# Side-chain recognition between a nanobody and Peptidase E

The target is bacterial Peptidase E: MAEATQDQRTIFAMGGGGFSMEPDNLALDQYILALTKQERPKVCFLPTASGDAEEYIQRFHTSLETLGTEHSHLSLTRYNQPDPHRHLLDQDVIYVGGGNSFQMLLVWRAHGIHETLRQAWEEGIILCGISAGSLCWFSGSITDSWGHPLQVLDDGLGFLPDSHCPHYDGEPERQEIYEESIASGVLPPGVAVEDSCGVLYRGTQFVESVCSVPGKSSYRVTADGQKAQKTPIPTRTLPRLTPEAARPATK

The starting nanobody, numbered sequentially along its chain: DVQLVESGGGLVQAGGSLRLSCAASGFTLSDYFVYWGRQAPGKGREWVSGIIWGSDSTYYADSVKGRFTISRDNAKNTLYLQMNNLKPEDTALYYCARVDGGESSKTYWGQGTQVTVSS

Predicted complex (target, then binder):
């Protein structure tokens, strides 16, 4: 009852982390599951950015089993779901993995997945992800989809009007190009997110920044004349959660 | 162990054709999302054409659509790019790439093969 008036459209965007990068600290993944208010949430993994990499899919299943979920994945290359659109719309969480952002968006658009994801978001299914799966929800970003130097991706899904930069603490080139892109107006103002950090949106409204590693942060990045200005966002540290501690006590 | 080796580049007059090859070793080509990219002198890398693992679906950048054809030969573990009606703006180093899985900060790139289109 207390949740009835809350904007149901939910996006959690991680700069890096979760099971993908922190297999011994599932704090960010648990944060996502807690957003569902479900005892055993249905979570579907989209490994499209990785080309449906088998090892990555198995790591997802191992981690989400430990957390006590109804986990599945959707492979657009292996046809593992006979009705992929219906499958996505039956979930509590759609979790998007990292990899090549440009190729993922190309594949999704060819299969109509982008339209189904918008419908899922509007229906209150939690959208989340890391790296490529973090930036895809925004209007634009910086990506290594073509290698180095990093380039602007300006045709994200645009569910959120902000730009976004995941992996913000990864290398100086990433910060420089993102800030320059905002200063020049190529990208709109947005949120830069470090590894082990994630940002929550309800509707199109920013709610909070959280991290799994103390000292990690997010930044609001805006244009200030011909330069970018970055402002730290207060970031709440989540309690560490090892797979052992996460495992259900029964059995 | 993962290697991508491109060949088939060269000098060609505008309106001509070339066929590029990318021989993959250390992995099975059909198990991965693999694509052709190019980089003109002094410019960033540009995605050109890709083929999805496990299907015959192919994708093209607008600048090459209708002129270039991607294909693969699984028995030879080789990716191809047939380039027709070449233009001077197609001049670039052409390379193939495989997207790494998982935490994916790594894409495997070939060394590339030079294509030069003279007017």
């Amino acid at each position: 009852m207390a949740e009835a008036t809350q904007d149901q459209r939910t996006i959690f965007a991680m700069g890096g982390g979760g099971f993908s990068m922190e297999p011994d600290n599932l704090a960010l993944d648990q944060y996502i599951l807690a957003l569902t208010k479900q005892e055993r949430p249905k979570v579907c993994f989209l490994p499209t950015a990785s080309g449906d990499a088998e090892e990555y899919i198995q790591r997802f299943h191992t981690s989400l089993e430990t957390l006590g979920t109804e986990h599945s994945h959707l492979s657009l290359t292996r046809y593992n779901q006979p009705d992929p659109h219906r499958h996505l719309l039956d979930q509590d969480v759609i979790y998007v993995g990292g990899g090549n952002s440009f190729q993922m968006l190309l594949v999704w658009r060819a299969h109509g997945i982008h339209e189904t994801l918008r419908q899922a978001w509007e229906e209150g299914i939690i959208l989340c992800g890391i790296s490529a799966g973090s930036l895809c929800w925004f209007s634009g970003s910086i990506t290594d989809s073509w290698g180095h130097p990093l380039q602007v991706l300006d045709d994200g899904l645009g569910f959120l009007p902000d730009s976004h930069c995941p992996h913000y603490d990864g290398e100086p080139e990433r910060q420089e190009i993102y800030e320059e892109s905002i200063a020049s107006g190529v990208l709109p103002p947005g949120v830069a997110v470090e590894d082990s950090c994630g940002v929550l949106y309800r509707g199109t409204q920013f709610v909070e920044s959280v991290c799994s590693v103390p000292g990690k942060s997010s930044y609001r990045v805006t244009a200030d004349g011909q330069k970018a200005q970055k402002t730290p966002i207060p970031t709440r540290t989540l309690p560490r959660l090892t797979p052992e501690a996460a495992r259900p006590a029964t059995k | 162990d993962v290697q991508l080796v491109e060949s088939g580049g060269g000098l060609v007059q505008a309106g001509g054709s070339l066929r590029l090859s990318c021989a993959a070793s250390g992995f099975t080509l059909s198990d991965y999302f693999v694509y052709w990219g190019r980089q003109a002198p002094g410019k960033g890398r540009e995605w050109v054409s890709g083929i999805i693992w496990g299907s015959d679906s192919t994708y093209y950048a607008d600048s090459v659509k209708g002129r270039f054809t991607i294909s693969r030969d699984n028995a030879k573990n080789t990716l191809y790019l047939q380039m027709n009606n070449l233009k001077p703006e197609d001049t670039a180093l052409y390379y193939c790439a495989r997207v790494d899985g998982g935490e994916s900060s790594k894409t495997y790139w070939g060394q590339g093969t030079q294509v030069t289109v003279s007017s």

All structures and outcomes here are computed, so "better" and "worse" describe predicted interfaces and not measured affinities.

## The CDR2 contact and the CDR3 salt bridge

The first variant has leucine in place of Ile52, a CDR2 residue that rests against the target's Val107. It ranks about level with the starting design, which remains the reference. Leucine keeps that contact and also reaches the target's Thr77, but rearranging a hydrocarbon side chain of the same size seems to make little difference.

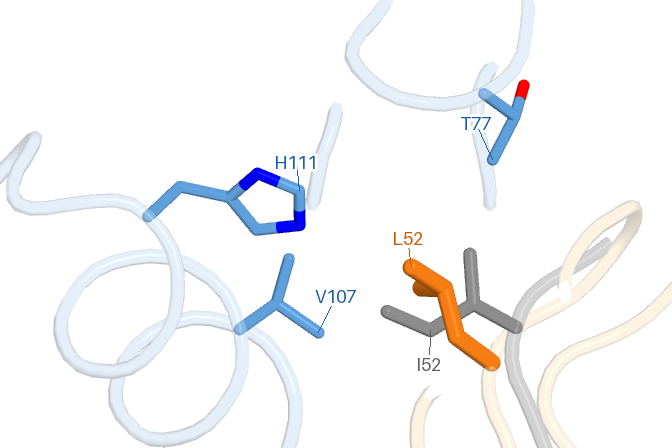
Leucine (orange) in place of Ile52 (gray), with the target's Thr77, Val107 and His111 in blue. Throughout, dashed lines are the polar contacts of just the one model drawn; the discussion ignores those that don't recur across predictions.

In CDR3, serine is put in place of Glu103, which lies against the target's Ser20 and Met21 and forms a salt bridge with its Arg59. Predicted affinity is lower, and glutamate stays. The variant cannot be placed reliably on the target, but a likely cause is that a short, neutral side chain cannot balance the arginine's charge.

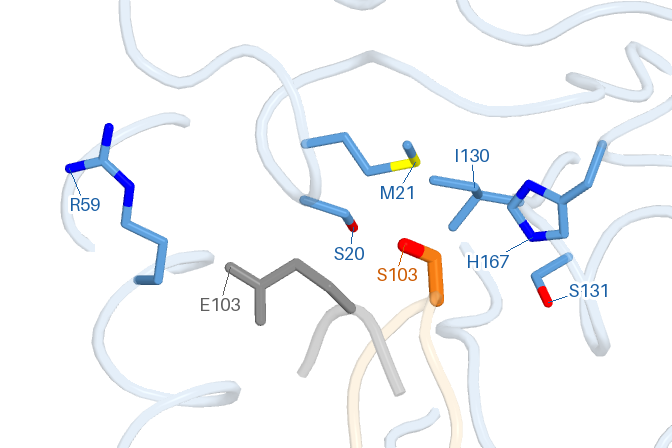
Serine in place of Glu103, with target residues including Ser20, Met21 and Arg59.

## The surface around the target's Gln103

The next variant carries phenylalanine in place of Tyr35, a CDR1 residue that contacts the target's Gln103 and hydrogen-bonds to the backbone of its Ser145. It ranks better and becomes the reference. The ring now meets the target's Trp146, while the backbone of the binder's Arg45 loses a hydrogen bond to the target's Gln151. Contact between aromatic rings may be worth more here than the polar bonds given up.

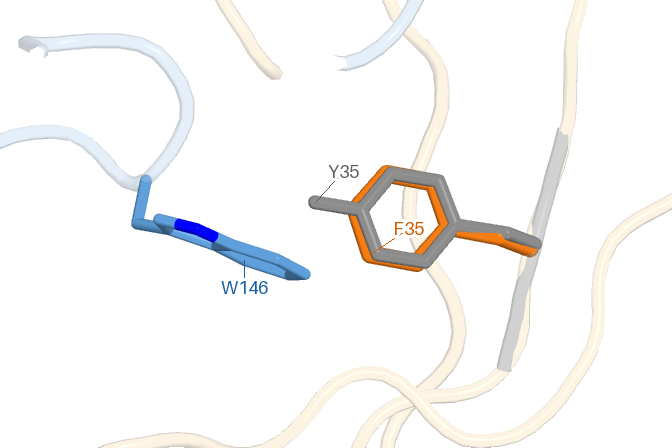
Phenylalanine in place of Tyr35 beside the target's Trp146, with the old binder laid onto the new pose.

Glutamine in place of Val99 alters a CDR3 residue that touches the target's Asn100. Predicted affinity is essentially unchanged, and valine is retained. Glutamine keeps the contact and adds a hydrogen bond to the same asparagine, a gain perhaps offset by the cost of immobilizing a flexible, well-hydrated side chain.

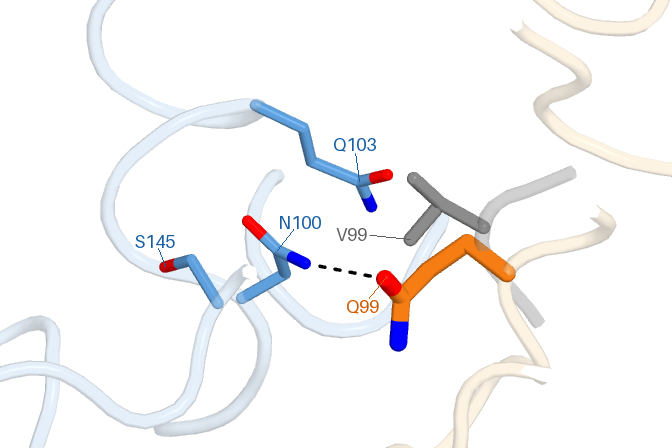
Glutamine in place of Val99, with the target's Asn100, Gln103 and Ser145.

Tyrosine in place of Phe33 adds a hydroxyl to a CDR1 ring that sits against Gln103 and Leu106 on a target helix. This variant underperforms in silico and is set aside. No dependable binding geometry emerges, so the reason is uncertain, though a hydroxyl could be costly to bury against this partly nonpolar surface.

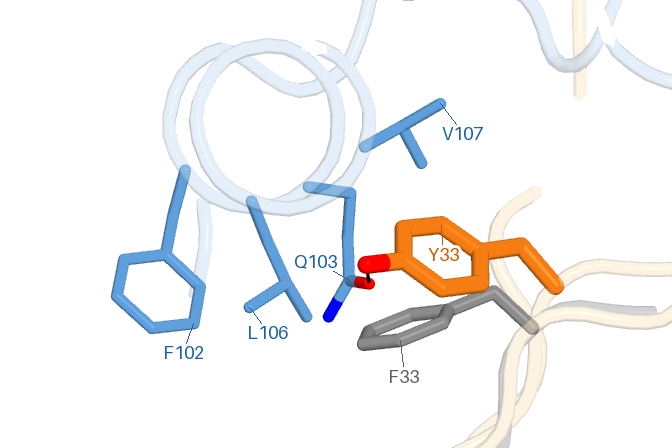
Tyrosine in place of Phe33, with the target's Phe102, Gln103, Leu106 and Val107.

Leucine in place of Ile52 comes up again, now in the binder carrying Phe35, where isoleucine still touches the target's Val107. The ranking hardly moves, and the reference stands. As before, leucine spans the target's Thr77 and Val107 without evident benefit.

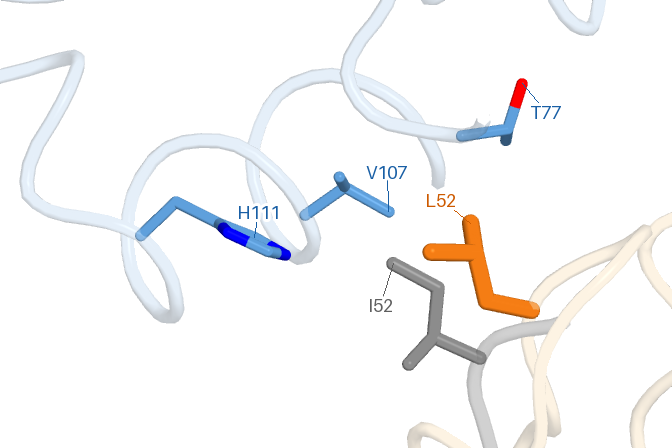
Leucine in place of Ile52, shown with the target's Thr77, Val107 and His111.

## Along the CDR3 loop

Asparagine is put in place of Glu103, which in this reference leans on the target's Tyr56 and pairs with its Arg59. The mutation is predicted to weaken binding and is dropped. The modelled complex is too uncertain to read for contacts. Asparagine, like serine, is shorter than glutamate and uncharged, which suggests that polarity alone cannot replace the salt bridge.

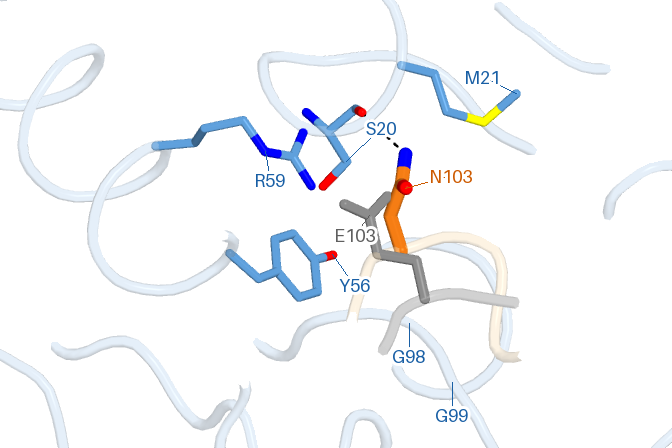
Asparagine in place of Glu103, with target residues including Tyr56 and Arg59.

Arginine in place of Ser105 changes a binder residue that only grazes the target's Gly99, Asn100 and Asp144. The variant ranks worse, so serine stays. It settles into no trustworthy arrangement with the target. The long side chain may simply not fit, despite the prospect of pairing with the aspartate.

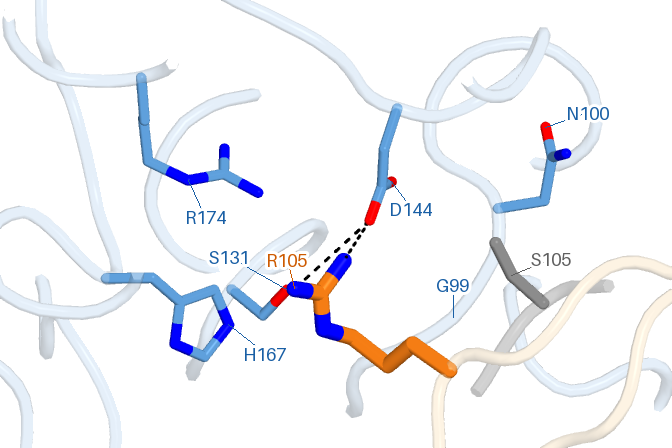
Arginine in place of Ser105, with target residues including Gly99, Asn100, Asp144 and Arg174.

Another variant has phenylalanine in place of the binder's Asp100, which makes no consistent contact with the target. Its predicted affinity is lower, and it is not carried forward. Phenylalanine finds no lasting partner either, so the contacts do not explain the result.

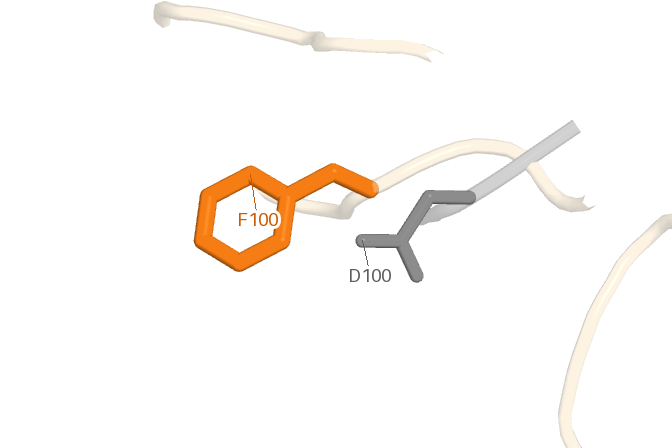
Phenylalanine in place of Asp100, with no target residue near enough to be drawn.

Leucine in place of Lys106 also changes a binder residue with no regular partner on the target. This variant outperforms the reference in silico and replaces it, so Leu106 joins Phe35. Leucine likewise makes no persistent contact. An effect on the shape or charge of CDR3 is conceivable, but the contacts offer no explanation.

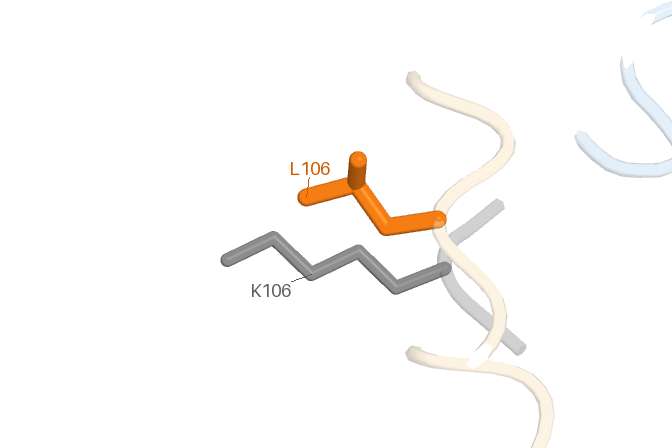
Leucine in place of Lys106, with no target residue within drawing range.

Glutamine is then put in place of Ser105, which now sits against the target's Gly99 and Asn100. Predicted affinity falls, and the reference is unchanged. Glutamine still touches the target's Gly99 and gains a hydrogen bond to its Ser131, but loses contact with its Asn100. The new bond apparently does not make up for a poorer fit.

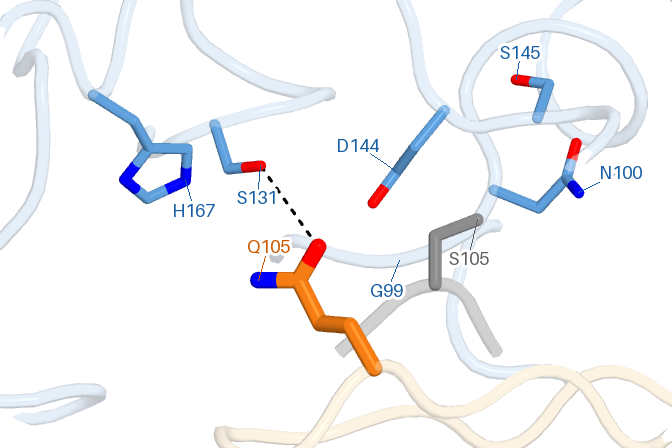
Glutamine in place of Ser105, with target residues including Gly99, Asn100 and Ser131.

## Where the CDRs meet the target's loops and helix

Histidine in place of Phe33 puts a smaller, more polar ring where the binder contacts the target's Gln103. The variant ranks far worse and is discarded. Histidine only brushes the target's Gly51, Thr77 and Gln103, and the binder's Trp53 loses its contact with that glycine. Together with the tyrosine result, this points to a need for a wholly nonpolar ring, which may also help position Trp53.

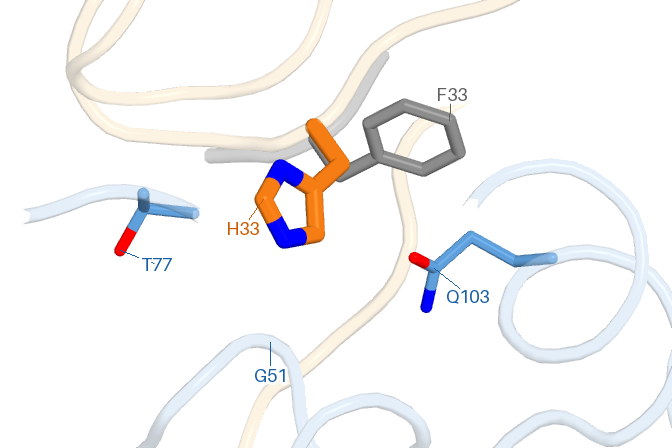
Histidine in place of Phe33, with the target's Gly51, Thr77 and Gln103.

In CDR3, asparagine goes in place of Thr107, which hydrogen-bonds to the backbone of the target's Ser145. Binding is predicted to weaken, and threonine is kept. Asparagine makes only glancing contact with the target's Asn100 and Ser145, and the binder's Arg45 loses a hydrogen bond to the backbone of the target's Trp146. Threonine probably holds its hydroxyl in a position that the amide cannot match.

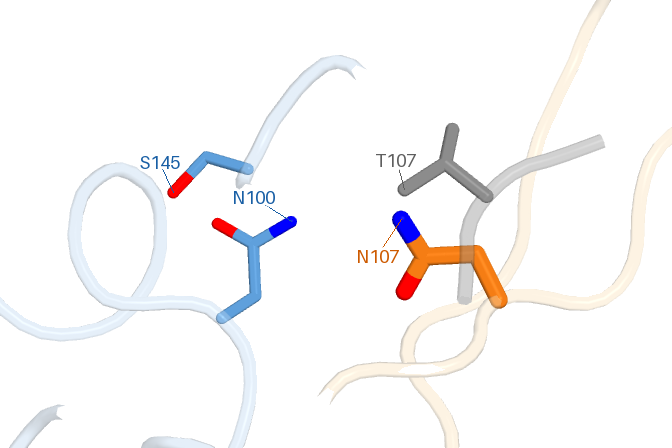
Asparagine in place of Thr107, with the target's Asn100 and Ser145.

Threonine in place of Ser105 adds a methyl group where the binder meets the target's Gly99 and Asn100. The variant underperforms in silico, leaving the reference as it is. Of those contacts, only the one with Asn100 survives. Arginine, glutamine and threonine differ in chemistry but are all larger than serine, so limited room is the simplest inference.

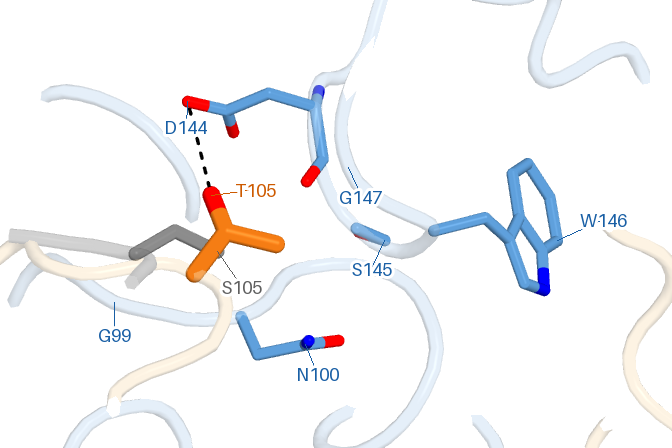
Threonine in place of Ser105, with target residues including Gly99, Asn100 and Asp144.

In CDR2, threonine goes in place of Ile52, which in this reference touches the target's Thr77 and Val107. Predicted affinity is far higher, and the variant becomes the reference. Threonine retains only the Thr77 contact, while the neighbouring binder residue Trp53 gains a hydrogen bond to the backbone of the target's Gly51. In CDR3, Thr107 and the backbone of Ser105 gain hydrogen bonds to the target's Asn100, and Ser105 loses touch with the target's Gly99. Since the equally bulky leucine makes little difference, a smaller, more polar residue at position 52 may let the binder settle into a better position overall.

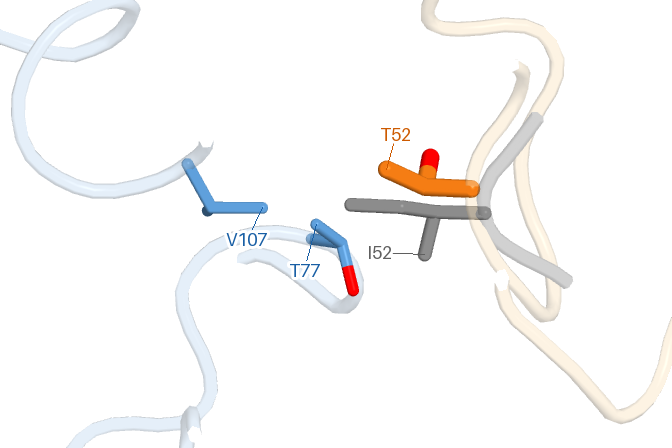
Threonine in place of Ile52, with the target's Thr77 and Val107.

## The interface as a whole

The best design of the series combines Phe35, Thr52 and Leu106. It ranks far better than the start, and its interface is predicted with moderate confidence.

Its sequence is: DVQLVESGGGLVQAGGSLRLSCAASGFTLSDYFVFWGRQAPGKGREWVSGITWGSDSTYYADSVKGRFTISRDNAKNTLYLQMNNLKPEDTALYYCARVDGGESSLTYWGQGTQVTVSS

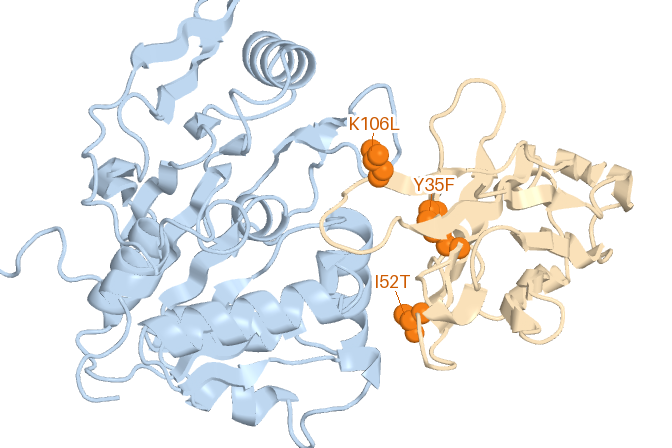
The whole final complex, with the target in pale blue, the binder in pale orange and the side chains that differ from the start as orange spheres.

The predictions favor an aromatic binder surface against the target's helix from Phe102 to His111 and its loop residue Trp146. The binder's Phe33, Phe35, Trp47, Tyr59 and Trp109 supply that surface, with Arg45 alongside. Positions 33 and 35 do best with phenylalanine among the rings tried. In CDR2, the small, polar Thr52 is preferred to isoleucine or leucine, next to a Trp53 that hydrogen-bonds to the target's Gly51, Asp52 and Thr77. The binder's tryptophans, Tyr59 and Arg45 are never varied, so their roles rest on modelled contacts alone.

In CDR3, the predictions favor closely fitted polar groups: Glu103 to pair with the target's Arg59, a small Ser105 beside its Asn100 and Asp144, and Thr107 to bond with its Asn100 and Ser145. Binder position 99 accepts valine or glutamine. Aspartate at 100 and leucine at 106 are preferred for reasons the contacts do not reveal. The changes to avoid in the binder, on this computed evidence, are polar rings at 33 or 35, short neutral residues at 103, added bulk at 105, asparagine at 107 and phenylalanine at 100.